A glutamate near the end of a helix stands out on this target, a Leptospira protein annotated as a myotonic dystrophy protein kinase coiled coil domain-containing protein (possibly just one domain of it). The starting nanobody gathers its CDR2 loop around that glutamate, while CDR3 lies along a nearby loop and helix. All structures and binding outcomes here are computed predictions, not measurements.

Target sequence: MNRERRGYPHEFKIESVKRYLENGRRAKYTADELGIPESTLREWRDKYMTEIKKETSPVTVKQGKKEFESILKEKEKRIQQLEEEVQILKKSIGIFTKDSRQK

Starting nanobody: QVQLQESGGGLVQPGGSLRLSCAASGSSFTINNMGWYRQAPGKQREQVATIYANGSTKYADSVKGRFTISRDNAKNTVYLQMNSLKPEDTAVYYCNAMVTFSDGSAVYSWGQGTQVTVSS

Here is the predicted structure of the unmutated complex.
Amino acid sequence: MNRERRGYPHEFKIESVKRYLENGRRAKYTADELGIPESTLREWRDKYMTEIKKETSPVTVKQGKKEFESILKEKEKRIQQLEEEVQILKKSIGIFTKDSRQK
Amino acid sequence: QVQLQESGGGLVQPGGSLRLSCAASGSSFTINNMGWYRQAPGKQREQVATIYANGSTKYADSVKGRFTISRDNAKNTVYLQMNSLKPEDTAVYYCNAMVTFSDGSAVYSWGQGTQVTVSS
């Protein structure tokens, strides 16, 4: 027994929001392209954007973000160490300059 | 309900051409957009070409410049002209359509598929 449906399939709603993104977030253009009201597309955008983001491999994105953050923190530490070393060298140069003049 | 019937598949040599047709039949419907997908053995189904309600088109990068989608609204038929065919175009090609009925309901409908084989 087939139930009669009113409205649009979930798959179409998801694909419509993906097309909206592909079109550079042009809601009116995309709605006209798909043959649906602009307000309907905006409603689907608001409802389904989170689901679409989850489909784009949220586990892989989380893993990559953690690795990237670890690399950033390591590089920040190295930059801080190098900056401190430069300050020590600057002070050493100033001491040499002072010692040369004091005599 | 709506039924989609593909035709035009077959065996062709590399560099050859084929034209696929997909006719929609049924009672009291309007077609919003139609398109072609393909699935090669061991691969996921991928989008090939879509023609939207306003006539705009979208193609997979691998077929741009070689494939052309068109439609005849009076016949509820979409065509895929495939030129410069390559062995990697070998797949089952499926027609799909978003169909709206007079009672306001809508469905995605899929055809049975037609085999395209490009081999020397």
């Amino acid at each position: 027994m087939n139930r009669e449906r009113r409205g649009y399939p979930h798959e179409f709603k998801i694909e419509s929001v993906k097309r909206y993104l592909e079109n550079g977030r042009r809601a009116k253009y995309t709605a006209d392209e798909l043959g649906i009201p602009e307000s309907t597309l905006r409603e689907w955008r608001d409802k389904y954007m989170t689901e679409i983001k989850k489909e784009t491999s949220p586990v892989t994105v989380k893993q990559g973000k953690k690795e990237f953050e670890s690399i950033l923190k390591e590089k920040e530490k190295r930059i801080q160490q190098l900056e401190e070393e430069v300050q020590i060298l600057k002070k050493s140069i100033g001491i040499f300059t002072k010692d040369s003049r004091q005599k | 309900q709506v039924q989609l019937q593909e035709s035009g598949g077959g065996l062709v040599q590399p560099g050859g051409s084929l034209r696929l047709s997909c006719a929609a039949s049924g009672s009291s419907f309007t077609i919003n957009n139609m398109g072609w997908y393909r699935q090669a053995p061991g691969k996921q189904r991928e989008q090939v070409a879509t023609i939207y309600a306003n006539g705009s088109t979208k193609y997979a990068d691998s077929v741009k410049g070689r494939f052309t989608i068109s439609r005849d609204n009076a016949k509820n038929t979409v065509y895929l002209q495939m030129n410069s065919l390559k062995p990697e175009d070998t797949a089952v090609y499926y027609c799909n359509a978003m169909v709206t009925f007079s009672d306001g309901s809508a469905v995605y409908s899929w055809g049975q598929g037609t085999q395209v084989t490009v081999s020397s």

Numbering runs sequentially along each chain rather than following an antibody scheme. Edited residues always belong to the binder, and each variant is built on and compared with the running best, initially the starting nanobody.

## Variant 1

The edits are Tyr52 to Gly and Ala106 to Phe. Tyr52, in CDR2, rests against target Arg19, Glu33 and Leu34. Ala106, in CDR3, touches target Tyr8 and shares a backbone hydrogen bond with Gly7. Is this a stronger or a weaker predicted binder?

Result: Much weaker, with no reliable pose. Removing one ring may leave a hollow, and adding the other may crowd the target's loop.

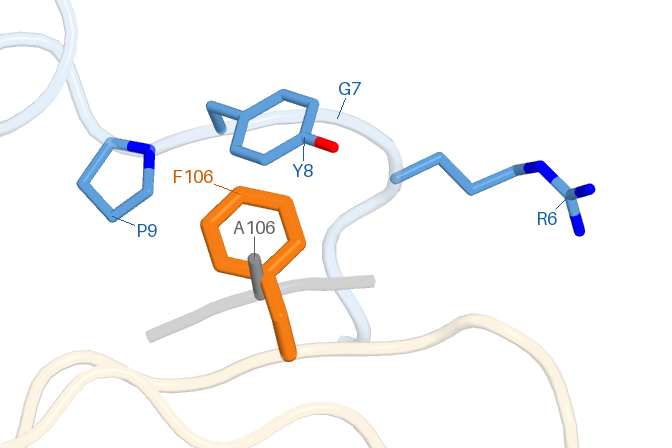
Ala106 to Phe, overlaid on the earlier pose by target Gly7 and Tyr8, with the old side chain gray, the new one orange and target residues blue. Each close-up shows one of several predicted models, with close polar atoms joined by dashes; the text follows the consensus of the predictions, so the two can differ.

## Variant 2

Ser56 to Leu comes with Asp103 to Glu. Ser56, in CDR2, hydrogen-bonds to target Glu33, while Asp103, in CDR3, only grazes target Glu4. True or false: the pair would impair predicted recognition?

Result: True, severely, and the model finds no convincing complex. Leucine may be too bulky beside the carboxylate, though Glu103 could also contribute.

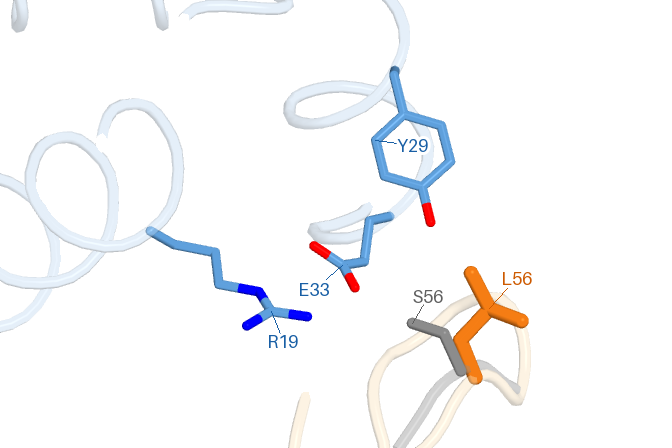
Ser56 to Leu near target Arg19, Tyr29 and Glu33.

## Variant 3

Next are Ser105 to Asp and Ala106 to Gly. Ser105 brushes target Arg6 and Gly7, and Ala106 meets Gly7 and Tyr8. Is affinity expected to increase?

Result: Yes, a large increase is expected, and this becomes the running best. Gly106 keeps the backbone bond to target Gly7, while Asp105 hardly makes contact. Binder Met98 now packs against target Tyr8, and binder Thr100 hydrogen-bonds to it. Losing the methyl group may let CDR3 settle closer, but the edits are not tested separately.

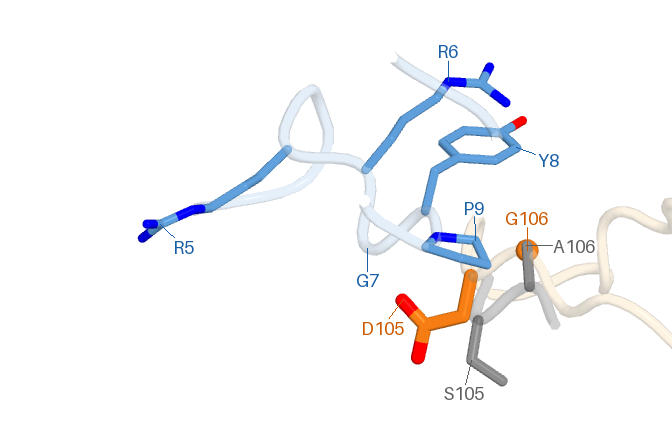
Ala106 to Gly and Ser105 to Asp beside the target stretch from Arg5 to Pro9.

## Variant 4

This variant has Asn33 to Ala in CDR1 and Ala53 to Ile in CDR2. Asn33 skims target Phe12, and Ala53 bonds backbone to backbone with target Glu33. Might the pair make a weaker predicted binder?

Result: Stronger, in fact, and both edits carry forward. Ile53 keeps the backbone bond and leans on target Leu34, which Ala33 just reaches. Binder Met98 trades target Tyr8 and Pro9 for Glu15, and binder Asn32 loses a bond to target Gly35. The gain may reflect this wider resettling.

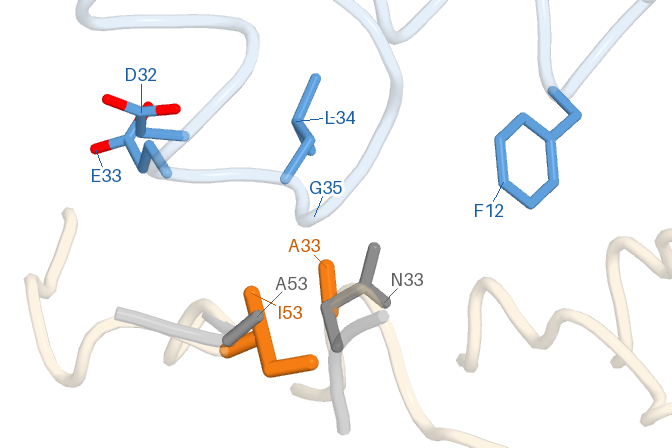
Ala53 to Ile and Asn33 to Ala near target Phe12, Glu33 and Leu34.

## Variant 5

Tyr52 to His accompanies Asp105 to Thr. Tyr52 now hydrogen-bonds to target Arg19 as well as packing there and on Glu33 and Leu34. Asp105 lightly touches target Arg6 and Gly7. Do the edits cost any predicted binding?

Result: Yes, a great deal. Thr105 bonds to the backbone of target Arg5, but His52 retains only Glu33. The smaller, more polar ring probably fills the space less well.

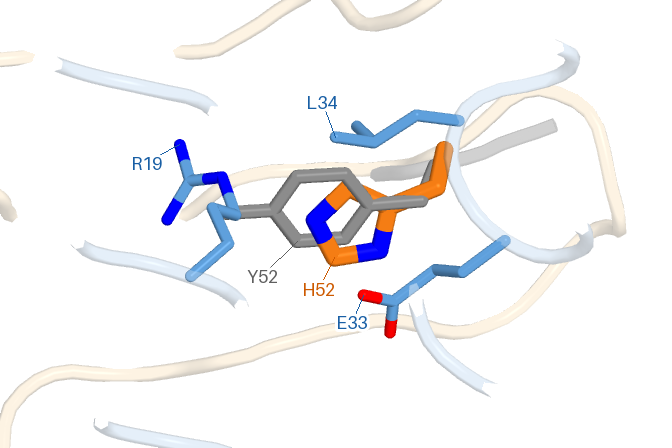
Tyr52 to His among target Arg19, Glu33 and Leu34.

## Variant 6

Here the edits are Ser56 to Gly and Val107 to Asp. Ser56 hydrogen-bonds to target Glu33, and Val107, in CDR3, grazes target Pro9 and Phe12. Are they likely to strengthen binding?

Result: No, they are predicted to be neutral, and neither is kept. Gly56 gives up the hydrogen bond, Asp107 stays peripheral, and binder Asp105 gains a salt bridge to target Arg6. Either the serine's bond matters little or the new bridge offsets its loss.

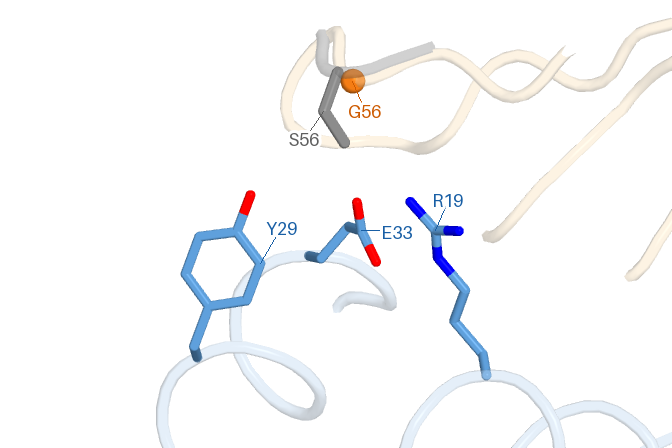
Ser56 to Gly beside target Tyr29 and Glu33.

## Variant 7

CDR3 receives Thr100 to Ile and Gly104 to Arg. Thr100 hydrogen-bonds to target Tyr8, and Gly104 skims target Arg6 and Tyr8. Which does the model expect, stronger or weaker binding?

Result: Far weaker in the model. Ile100 touches Tyr8 without the bond, and binder Met98 and Tyr108 lose target Glu15. The missing hydroxyl could be responsible, as could placing Arg104 near the like-charged target Arg6.

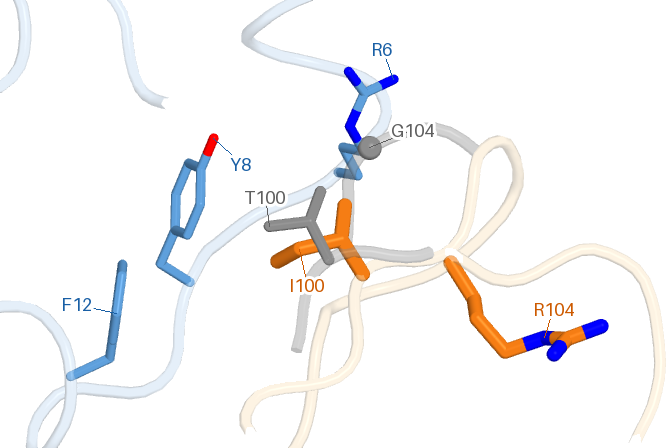
Thr100 to Ile and Gly104 to Arg near target Arg6, Tyr8 and Phe12.

## Variant 8

Tyr52 to Phe is paired with Gly106 to Lys. Tyr52 bonds to target Arg19 through its side chain, while Gly106 lies lightly against target Gly7, Tyr8 and Pro9. The claim is that recognition would suffer: is it true?

Result: True, predicted recognition suffers badly, and no dependable pose emerges. A long lysine may not fit against the loop, though this variant alone cannot excuse the lost hydroxyl.

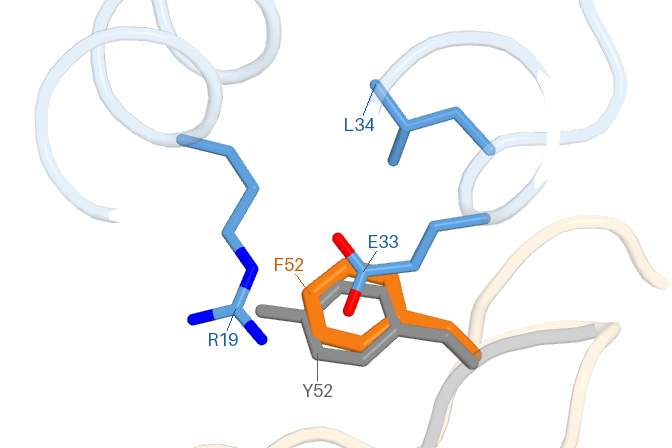
Tyr52 to Phe with target Arg19, Glu33 and Leu34.

## Variant 9

CDR2 takes Tyr52 to Thr and Asn54 to Arg. Both old residues rest on target Glu33, with Tyr52 also covering Arg19 and Leu34. Is a rise in affinity expected?

Result: No, a steep fall is expected. Thr52 bonds to the backbone of target Glu33, and Arg54 packs on that residue without forming a salt bridge. Binder Lys58 loses its bridge to target Glu22. These polar contacts apparently cannot replace the ring.

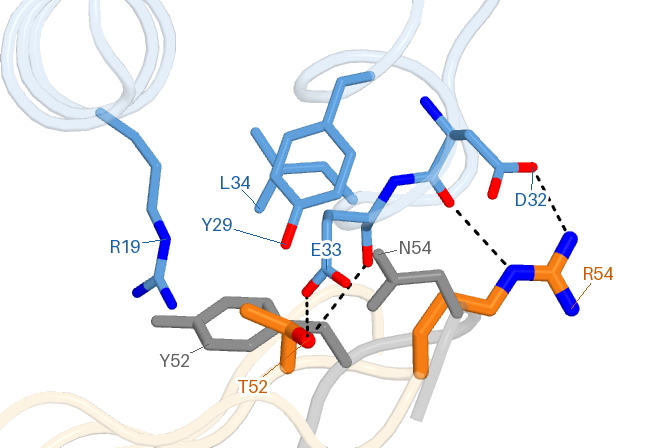
Tyr52 to Thr and Asn54 to Arg around target Arg19, Glu33 and Leu34.

## Variant 10

Tyr52 to Phe now comes with Val99 to Ala. Tyr52 spans target Arg19, Glu33 and Leu34, while Val99, in CDR3, grazes target Phe12. Would the predicted binder be weaker?

Result: Not weaker, just equivalent, so the running best stands. Phe52 preserves the packing without the hydrogen bond, and Ala99 remains marginal. The ring seems to matter more than its hydroxyl, which points to Lys106 as the trouble in variant 8.

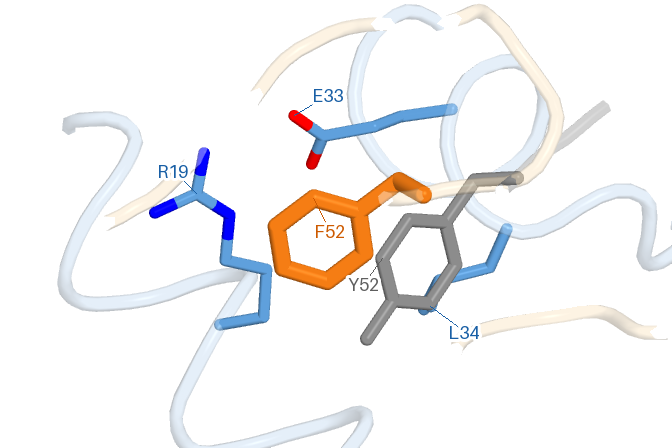
Tyr52 to Phe against target Arg19, Glu33 and Leu34.

## Variant 11

Asn32 to Asp joins Tyr52 to Phe. Asn32, in CDR1, packs against target Phe12 and hydrogen-bonds to the backbone of Leu34, another of Tyr52's neighbours. Is there a predicted cost?

Result: Yes, a heavy one, and no credible pose is found. Since Phe52 is tolerated in variant 10, Asp32 is the likelier cause. Aspartate cannot donate a hydrogen bond as an amide can, and it puts charge against hydrophobic residues.

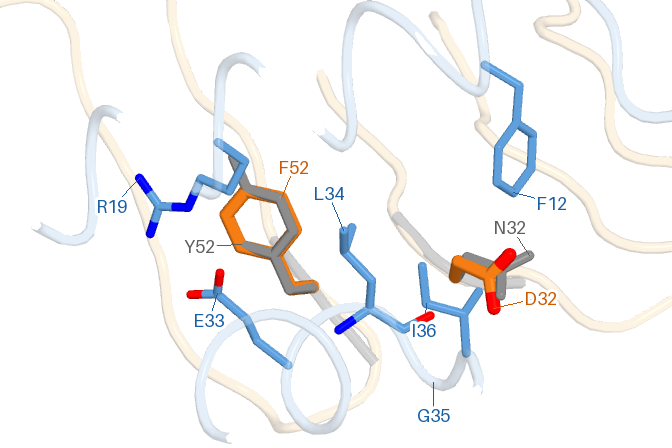
Tyr52 to Phe and Asn32 to Asp, overlaid on the earlier pose near target Phe12, Arg19 and Leu34.

## Variant 12

The edits are Ser56 to Arg and Thr100 to Tyr. The old hydroxyl side chains bond to target Glu33 and Tyr8, respectively. Is stronger binding likely?

Result: No, predicted binding is much weaker, and the placement is uncertain. Either larger side chain may overfill its space, even though arginine's charge complements Glu33.

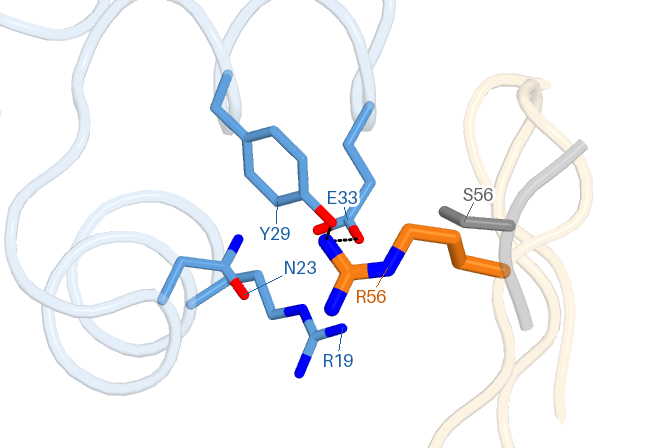
Ser56 to Arg near target Arg19, Tyr29 and Glu33.

## Variant 13

This one combines Tyr52 to Gln with Asn54 to Leu. Tyr52 lies across target Arg19, Glu33 and Leu34, and Asn54 sits against Glu33. Should we predict a stronger binder or a weaker one?

Result: A far weaker prediction, without a trustworthy pose. Glutamine lacks the ring's broad face, and leucine may suit the acidic neighbour poorly.

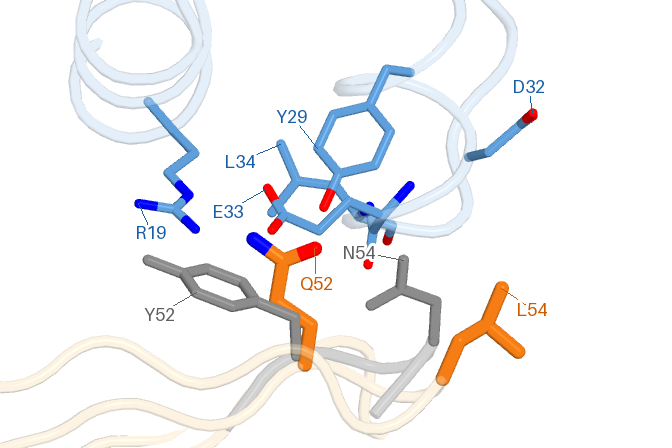
Tyr52 to Gln and Asn54 to Leu, overlaid on the earlier pose by target Arg19, Glu33 and Leu34.

## Variant 14

Thr57 to Arg goes with Gly106 to Glu. Thr57, in CDR2, skims target Arg19, and Gly106 brushes target Gly7, Tyr8 and Pro9. True or false: modelled recognition would be impaired?

Result: True, and greatly. Arg57 finds no lasting partner, Glu106 lies against target Phe12 and Trp44, and binder Thr100 loses its bond to target Tyr8. A charged side chain among those rings may displace CDR3.

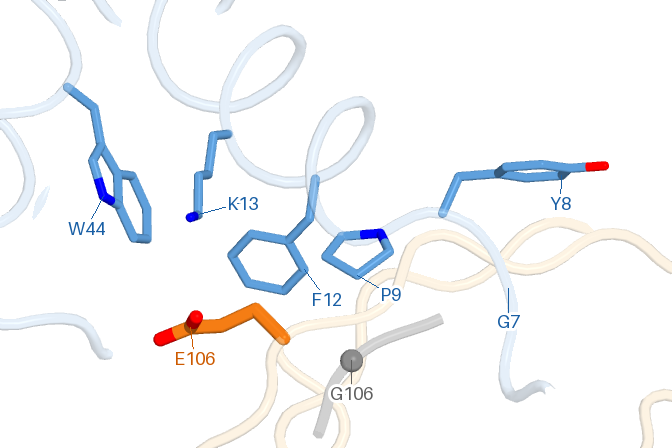
Gly106 to Glu near target Tyr8, Phe12 and Trp44.

## Variant 15

Asn32 to Tyr is combined with Asn54 to Val. Asn32 contacts target Phe12 and the Leu34 backbone, while Asn54 touches target Glu33. Is higher affinity expected?

Result: No, much lower affinity is expected, and no pose is convincing. Tyrosine may be too large for position 32, or valine a poor neighbour for the glutamate.

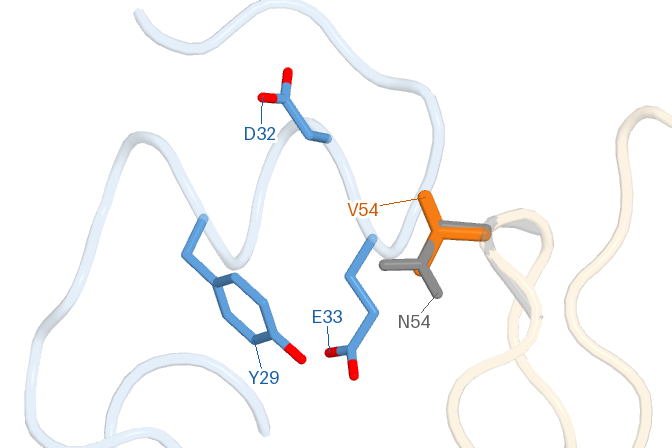
Asn54 to Val, overlaid on the earlier pose near target Tyr29, Asp32 and Glu33.

## Variant 16

Tyr52 to Thr returns with Gly106 to Ala. Tyr52 covers target Arg19, Glu33 and Leu34, and Gly106 skims the target's loop around Tyr8. Might predicted binding weaken?

Result: Yes, sharply. Thr52 holds only target Glu33, while Ala106 bonds to target Gly7 and packs on Tyr8 and Phe12. The links from binder Lys58 to target Glu22 and from binder Thr100 to target Tyr8 both disappear. Each edit plausibly shifts its own loop.

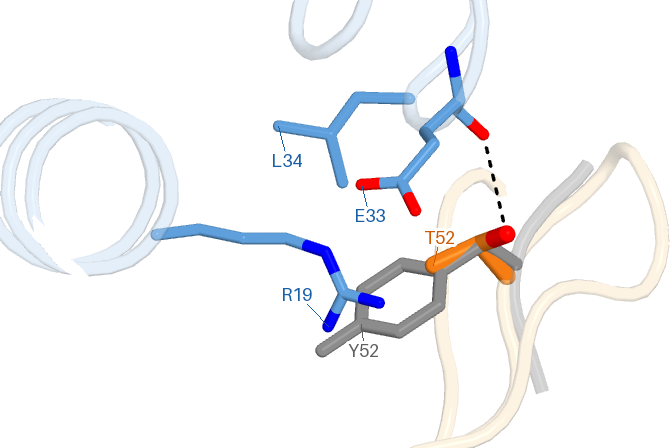
Tyr52 to Thr beside target Arg19, Glu33 and Leu34.

## Variant 17

Ile53 to Ala and Asp105 to Ser restore starting residues. Ile53 contacts target Leu34 and the Glu33 backbone, and Asp105 grazes target Arg6 and Gly7. Does this cost anything in the model?

Result: No, predicted binding holds, and the running best is unchanged. Ala53 makes the same contacts, and Ser105 stays peripheral. This suggests that the earlier gains owe more to Gly106 and Ala33.

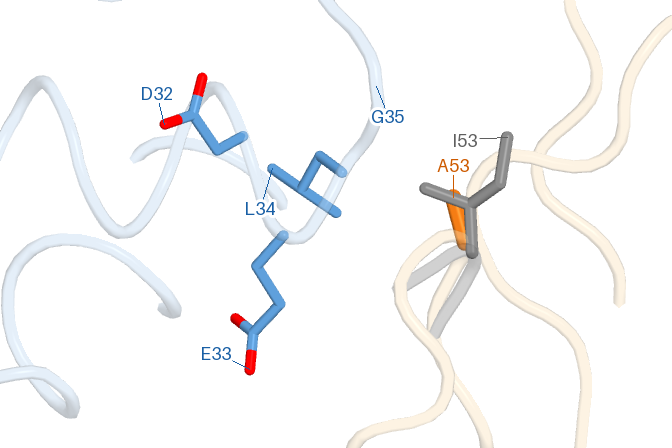
Ile53 to Ala next to target Glu33 and Leu34.

## Variant 18

Tyr52 to Val comes with Thr100 to Ser. Tyr52 packs on target Arg19, Glu33 and Leu34, and Thr100 bonds to target Tyr8. Is binding likely to strengthen?

Result: No, it is predicted to weaken greatly. Val52 misses Leu34, and Ser100 touches Tyr8 without bonding. Binder Ser56 and Lys58 lose their bonds to target Glu33 and Glu22. A small hydrophobic residue seems a poor substitute for the ring, though Ser100 may share the blame.

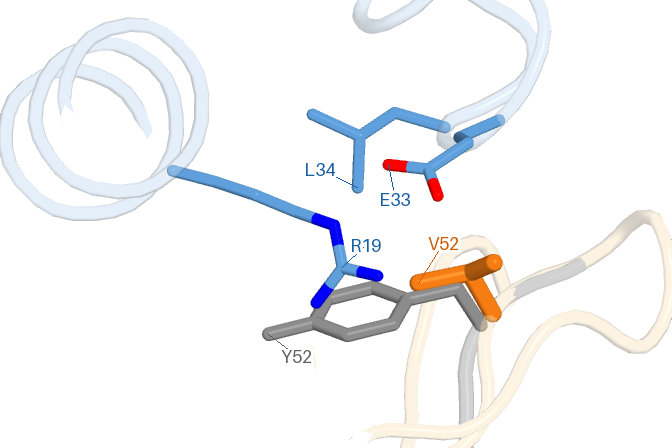
Tyr52 to Val among target Arg19, Glu33 and Leu34.

## What this target wants

The overall best is variant 4, carrying Asn33 to Ala, Ala53 to Ile, Ser105 to Asp and Ala106 to Gly. It is predicted to bind far better than the start, with a confidently modelled interface.

Final nanobody: QVQLQESGGGLVQPGGSLRLSCAASGSSFTINAMGWYRQAPGKQREQVATIYINGSTKYADSVKGRFTISRDNAKNTVYLQMNSLKPEDTAVYYCNAMVTFSDGDGVYSWGQGTQVTVSS

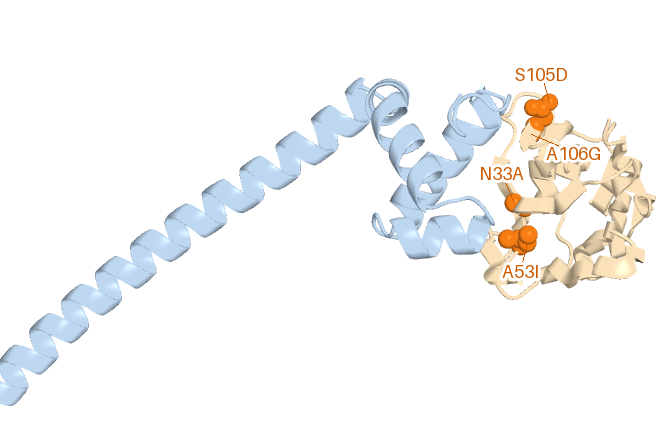
The final complex, target pale blue and binder pale orange, with side chains that differ from the start as orange spheres.

In CDR2, the predictions favor tyrosine or phenylalanine at binder position 52, spanning target Arg19, Glu33 and Leu34. Around target Glu33 they favor a backbone bond from position 53, Asn54 and a small residue at 56, with binder Lys58 bridging to target Glu22. In CDR1 they favor the neutral amide of Asn32, with alanine beside it.

In CDR3, the predictions favor glycine at 106 and Thr100 bonded to target Tyr8, while binder Met98 and Tyr108 cover target Phe12 and Glu15. Binder positions 53, 99, 105 and 107 appear more forgiving. Because the edits come in pairs, these preferences are inferences, but the predictions argue against losing the six-membered ring at 52, adding charge at 32, or adding bulk at 56 or 106.